The target was holo-ACP synthase from Cyclobacterium xiamenense.

Target sequence: MIGTDIEEIRRIERIGRDKPNLLRRLFFPEEWAHALTKPNPWQTLTGIWCAKEAVWKACSNRAKFGVRDVCIRHRPSGRPEVWIAGLDWSEGIEVSISHTAKYAVAVALGLTA

Starting minibinder sequence: MSEEEKEALEELEFLVELYEAIIKGMIEEVEAGEEEGSKEAAIKAIKDKTRALKVHESQLKEFLKKNQ

Co-folded model of the target and the binder:
């Protein structure tokens, strides 16, 4: 019901530089497009990855899905929203993302059982 | 194997690769004494990521078995 994740931004950036096809496959097109509009795309991508993992940790006991099935959408306000491919109940999942210069963190809360 | 199944396989393989790369980097930091916070906390973080890796590795193995 609650999931959390923290990642070092530098580590995710290094992986993406070393394995660019990996980065391209992990994010939905809209997640990638959103990150590219931000001043620090690696910070934003790391935050999205943290959110995907947090959601997976919070909700994987209730249904089969993988971390890569989680899509983090952003409202015009910048507020993150969760959608899970193949599932129609993701509306009850909340997520919050925060960053420092070195780390991104996310918390996810599954509000329905 | 269908095109959709090939894409799912590739995505599982890439996800496993990502977890392996993250864990490798975390281990290298601990071995170099460069971890943030305590070494105990860093080792716990590595164990948590390894648990996630093993779940995804199991998913990959099940996928390959079903699509022989």
């Amino acid at each position: 019901m609650i999931g959390t994740d923290i990642e070092e931004i530098r580590r995710i950036e290094r992986i993406g530089r070393d394995k660019p096809n990996l980065l391209r496959r992990l994010f939905f097109p809209e997640e990638w497009a959103h990150a590219l509009t931000k001043p620090n795309p690696w910070q934003t991508l790391t935050g999205i990855w943290c959110a995907k993992e947090a959601v997976w940790k919070a909700c994987s006991n209730r249904a089969k899905f993988g971390v890569r099935d989680v899509c983090i959408r952003h409202r015009p306000s910048g507020r993150p929203e969760v959608w899970i491919a193949g599932l129609d109940w993701s509306e009850g999942i909340e997520v919050s993302i925060s960053h420092t210069a070195k780390y991104a963190v996310a918390v996810a809360l599954g509000l329905t059982a | 194997m269908s095109e959709e199944e090939k894409e799912a396989l590739e995505e599982l393989e890439f996800l496993v690769e990502l977890y392996e790369a993250i864990i490798k980097g975390m281990i290298e930091e601990v071995e170099a004494g460069e971890e943030e916070g305590s070494k105990e906390a860093a080792i716990k973080a590595i164990k948590d990521k390894t648990r996630a890796l093993k779940v995804h590795e199991s998913q990959l193995k099940e996928f390959l078995k079903k699509n022989q």

Every structure and every effect on binding described here was predicted by computation rather than measured.

The first design combined E36Y, in the binder's loop, with K49R, in helix 2, and its predicted binding was weaker. In the starting template, E36 formed a salt bridge with target K102 and lay against Y103, while binder K49 paired with target D5, E7 and E53. The variant could not be placed reliably, and neither replacement could be blamed individually.

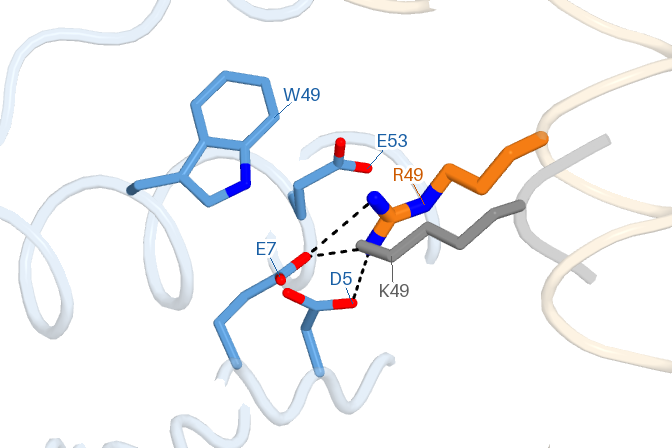
K49R is shown beside target D5, E7, W49 and E53, with the old side chain gray, the new one orange and target residues blue. Dashes in these pictures mark polar contacts in a single prediction; some don't hold up in repeat predictions, and the text doesn't count them.

K49N, made alone, was predicted to destabilize the complex greatly. No dependable binding geometry emerged, but a short, neutral asparagine presumably could not stand in for a lysine whose charge complemented the target's acidic cluster.

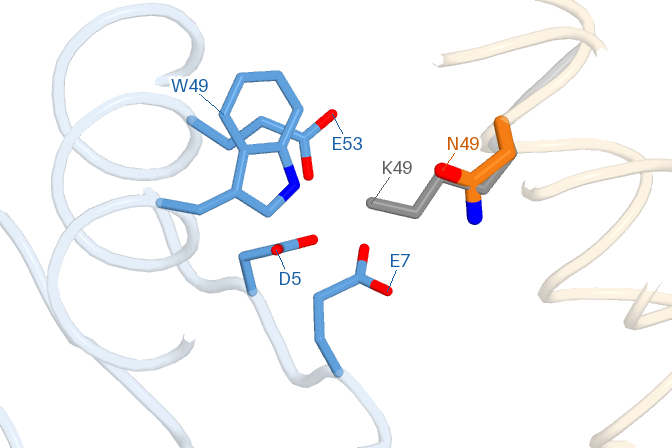
K49N is overlaid on the template's pose, near target D5, E7, W49 and E53.

In helix 1, Y19H was predicted to diminish binding. The tyrosine had rested against target W49 and E53 and hydrogen-bonded to the latter. Histidine may have been too short to do both, although the variant's placement was uncertain.

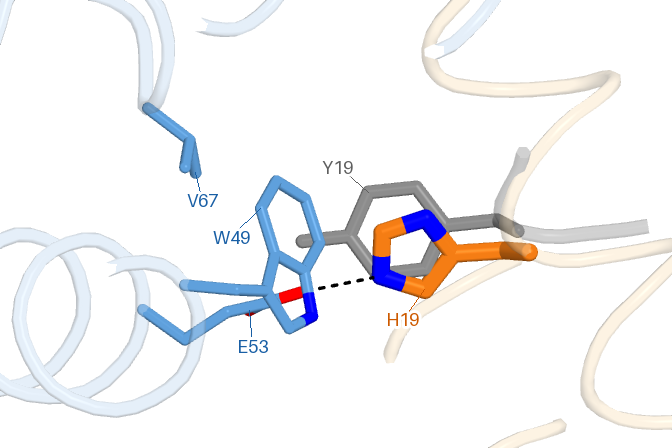
Y19H is shown with target W49, E53 and V67.

Pairing E29D in helix 1 with E36L in the loop made predicted binding stronger. D29 remained near the like-charged target E8 and kept the salt bridge to R11, while adding others to R10 and R14. L36 gave up the bridge to target K102, retained Y103, and met E8 through packing and a backbone hydrogen bond. Some contacts elsewhere lapsed, including the bridge from binder E10 to target R25. Either replacement could have supplied the gain, and both entered the template.

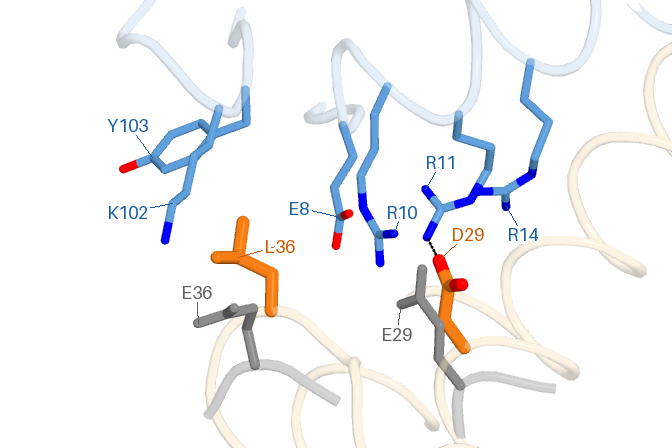
E29D and E36L are shown among target E8, R10, R11, R14, K102 and Y103.

The helix 2 replacement H56I was predicted to be very harmful. The histidine had lain against target W56, and a branched aliphatic side chain may have been a poor substitute for its flat ring. Without a reliable model of the variant complex, this remained conjecture.

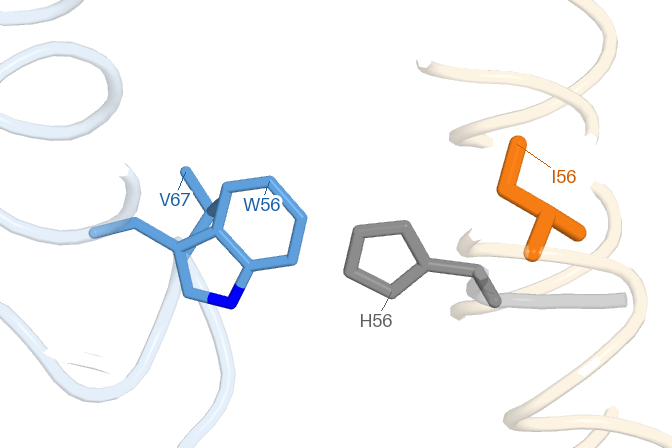
H56I is superimposed on the template's pose, beside target W56 and V67.

F14V, in helix 1, was predicted to be harmless but brought no gain. Valine preserved the phenylalanine's contacts with target L22, R25 and L26 and lost the one with R68, amid mixed changes elsewhere. A smaller hydrophobic group apparently sufficed, though the template kept F14.

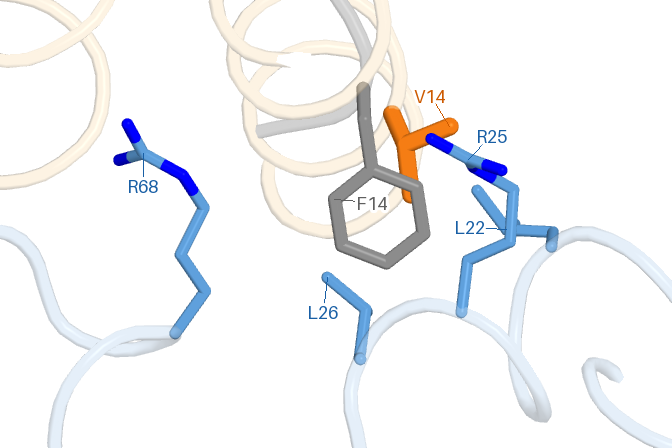
F14V is shown with target L22, R25, L26 and R68.

With Y19M, predicted binding was much weaker. Methionine offered neither a ring to set against target W49 nor a hydroxyl for E53, a plausible cause, although how this design would sit on the target was unresolved.

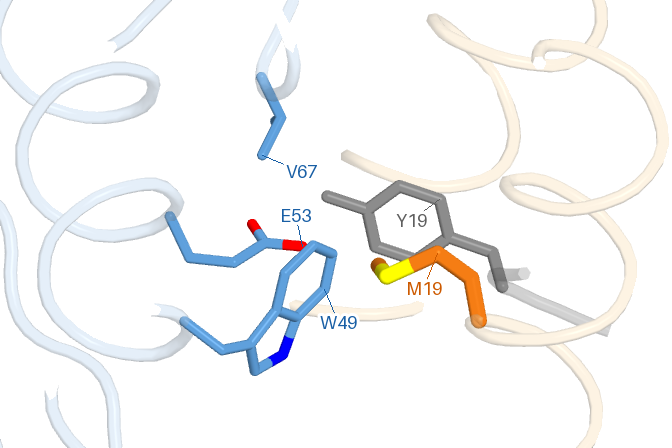
Y19M is shown near target W49, E53 and V67.

L15H, in helix 1, was predicted to stabilize the complex. The template's leucine had no consistent partner, whereas histidine lay against target G66 and hydrogen-bonded to the backbone of V67. Its polar ring seemed to satisfy main-chain groups in a way leucine could not, and H15 was carried forward.

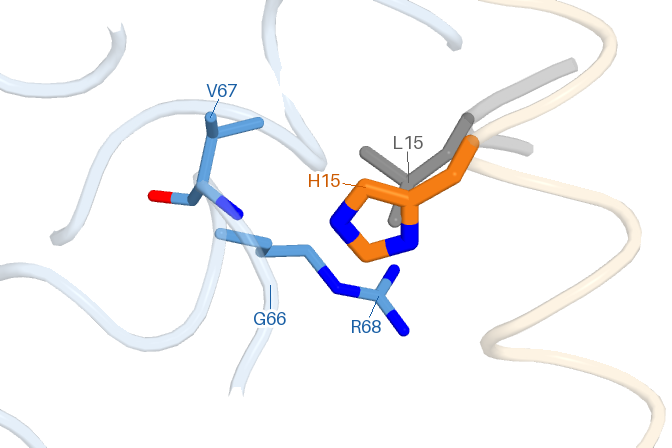
L15H is shown alongside target G66, V67 and R68.

Further along helix 1, I22F was predicted to boost binding. Isoleucine had touched target I15 and W49; phenylalanine kept these and also reached E7, R11 and I12. The larger ring probably filled the space between them more completely, and F22 joined the template.

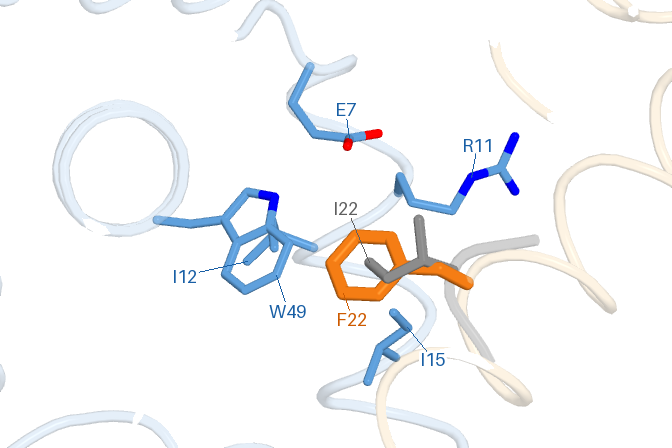
I22F is shown among target E7, R11, I12, I15 and W49.

The design bearing F14Y had far weaker predicted binding. Tyrosine gained a hydrogen bond to target R25 but lost contact with L26, and the neighboring binder H15 lost the bonds it had by then formed to the backbone of target V67 and R68. Since valine had been tolerated, the likely difficulty was accommodating the added hydroxyl without disturbing H15.

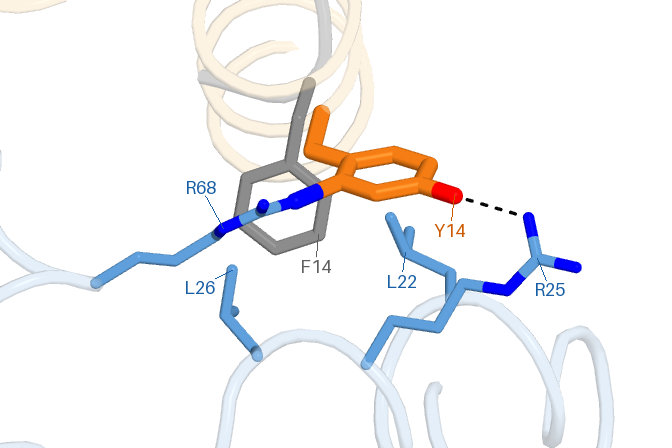
F14Y is shown beside target L22, R25, L26 and R68.

H15R was predicted to diminish binding sharply. Arginine lay against target W56, abandoning the histidine's contact with G66 and its hydrogen bonds to the V67 and R68 backbone. The site appeared to suit a compact polar ring better than a long, charged chain.

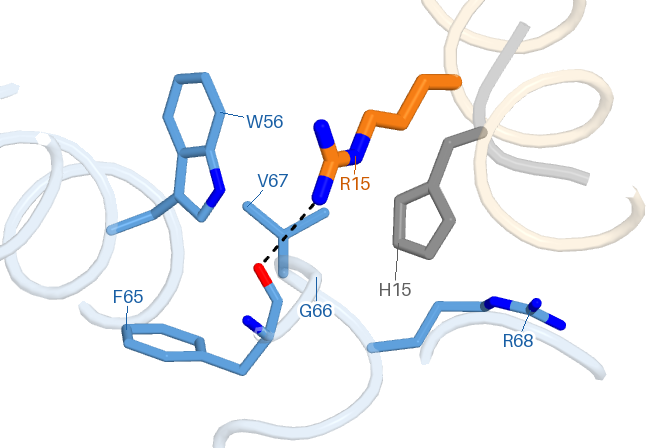
H15R is shown with target W56, F65, G66, V67 and R68.

The replacement D29G was predicted to be harmful. It removed the salt bridges to target R10, R11 and R14 and left no lasting contact at that position. Attraction to these arginines seemingly outweighed repulsion from target E8, although glycine may also have loosened the helix.

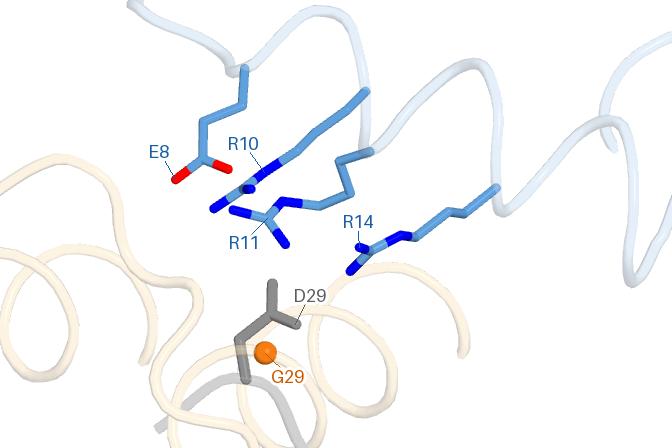
D29G is shown near target E8, R10, R11 and R14.

Together, E17N and F22I in helix 1 were predicted to destabilize the complex severely. N17 lost the glutamate's salt bridge to target K19 and only grazed target L22. Of the phenylalanine's target partners, binder I22 retained W49 alone. The earlier comparison at position 22 suggested that the reversion contributed, but the share due to E17N was unknown.

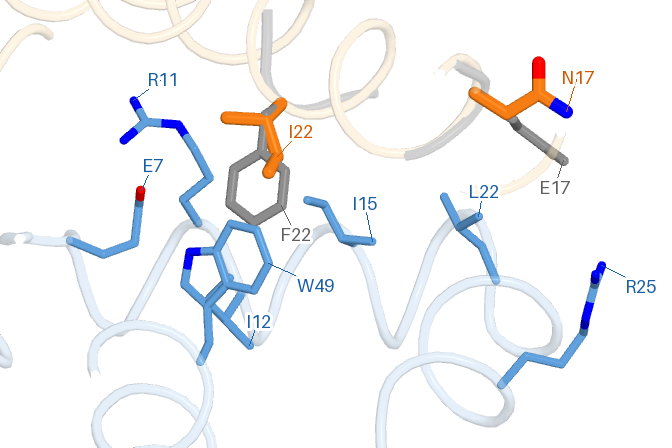
E17N and F22I are shown with target E7, R11, I12, I15, L22, R25 and W49.

Predicted binding was weaker with Y19W. Tryptophan still met target W49 and E53 and extended to W56 and V67, but the hydrogen bond to E53 disappeared, as did the bridge from binder K49 to target E7. Taken with the histidine and methionine designs, this suggested that tyrosine's combination of ring and well-placed hydroxyl mattered more than broader packing.

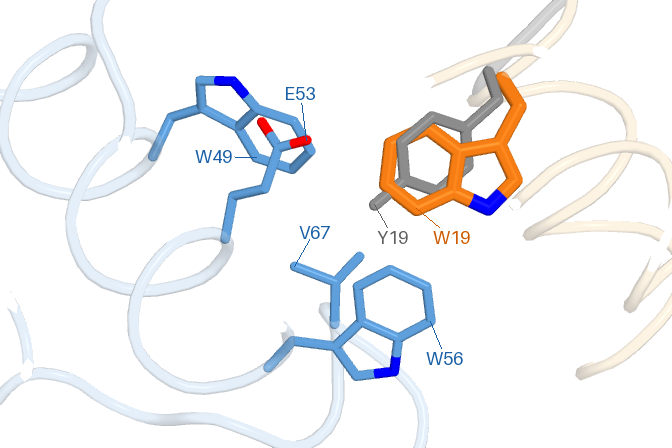
Y19W is shown among target W49, E53, W56 and V67.

In helix 2, Q59R was predicted to be helpful. Glutamine had made no persistent contact, whereas arginine hydrogen-bonded to the backbone of A63 and F65 in a target loop, probably owing to its greater reach and its guanidinium donors. Binder D48 also gained a bridge to target K57 while approaching the like-charged D5, and binder K49 lost its bridge to target E53. The template took on R59.

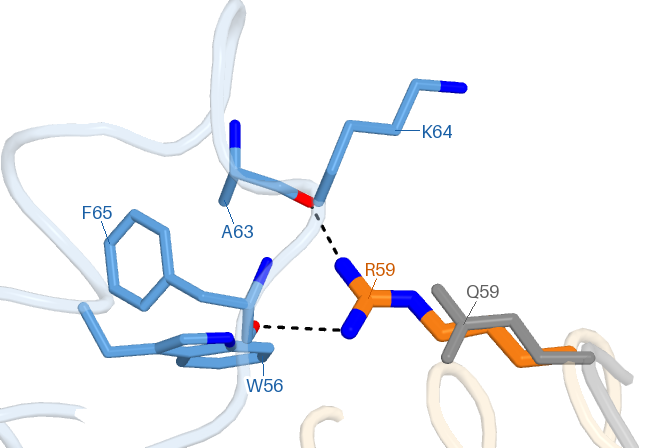
Q59R is shown beside target W56, A63, K64 and F65.

Combining F22K with L36R made predicted binding much weaker. K22 formed salt bridges with target E7 and E53 but surrendered the packing against R11, I12 and I15. R36 paired with target E8 yet sat near the positive R10 and K102, and binder H15 lost its hydrogen bonds to the target backbone. The new ion pairs apparently did not repay these costs, though the two replacements' effects could not be separated.

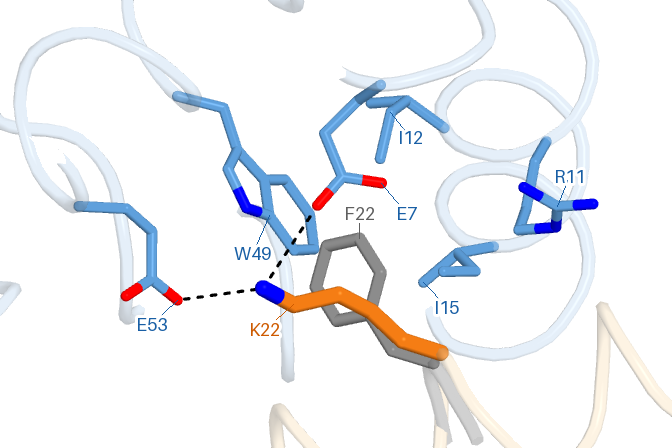
F22K is shown with target E7, R11, I12, I15, W49 and E53.

The best design overall carried L15H, I22F, E29D, E36L and Q59R. Its interface was modelled with confidence, and its predicted binding was far stronger than that of the starting minibinder.

Final sequence: MSEEEKEALEELEFHVELYEAFIKGMIEDVEAGEELGSKEAAIKAIKDKTRALKVHESRLKEFLKKNQ

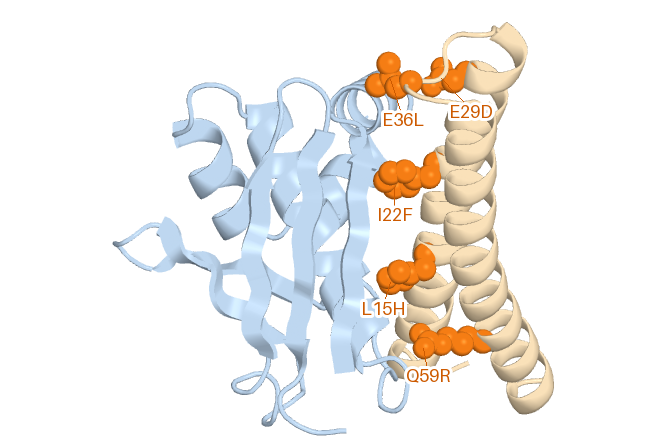
The whole final complex is shown with the target pale blue, the binder pale orange and side chains that differ from the start as orange spheres.

Along binder helix 1, the predictions favored a nonpolar residue at 14 against target L22 and L26, histidine at 15 for the backbone of V67 and R68, and tyrosine at 19 for W49 and E53. They also favored a large hydrophobic ring at 22 against target I12, I15 and W49, and a carboxylate at 29 facing R10, R11 and R14. On helix 2, they preferred lysine at 49 beside target D5 and E7, histidine at 56 against W56, and arginine at 59 for the backbone of A63 and F65. Leucine at 36 and glutamate at 17 had support only from paired replacements. The predictions argued against adding a hydroxyl at 14, placing arginine at 15, replacing Y19, shrinking the side chain at 22 or removing the charge at 29 or 49, and against introducing positive charges at 22 and 36 together. New contacts tended to help predicted binding when they left the central packing and hydrogen bonds intact.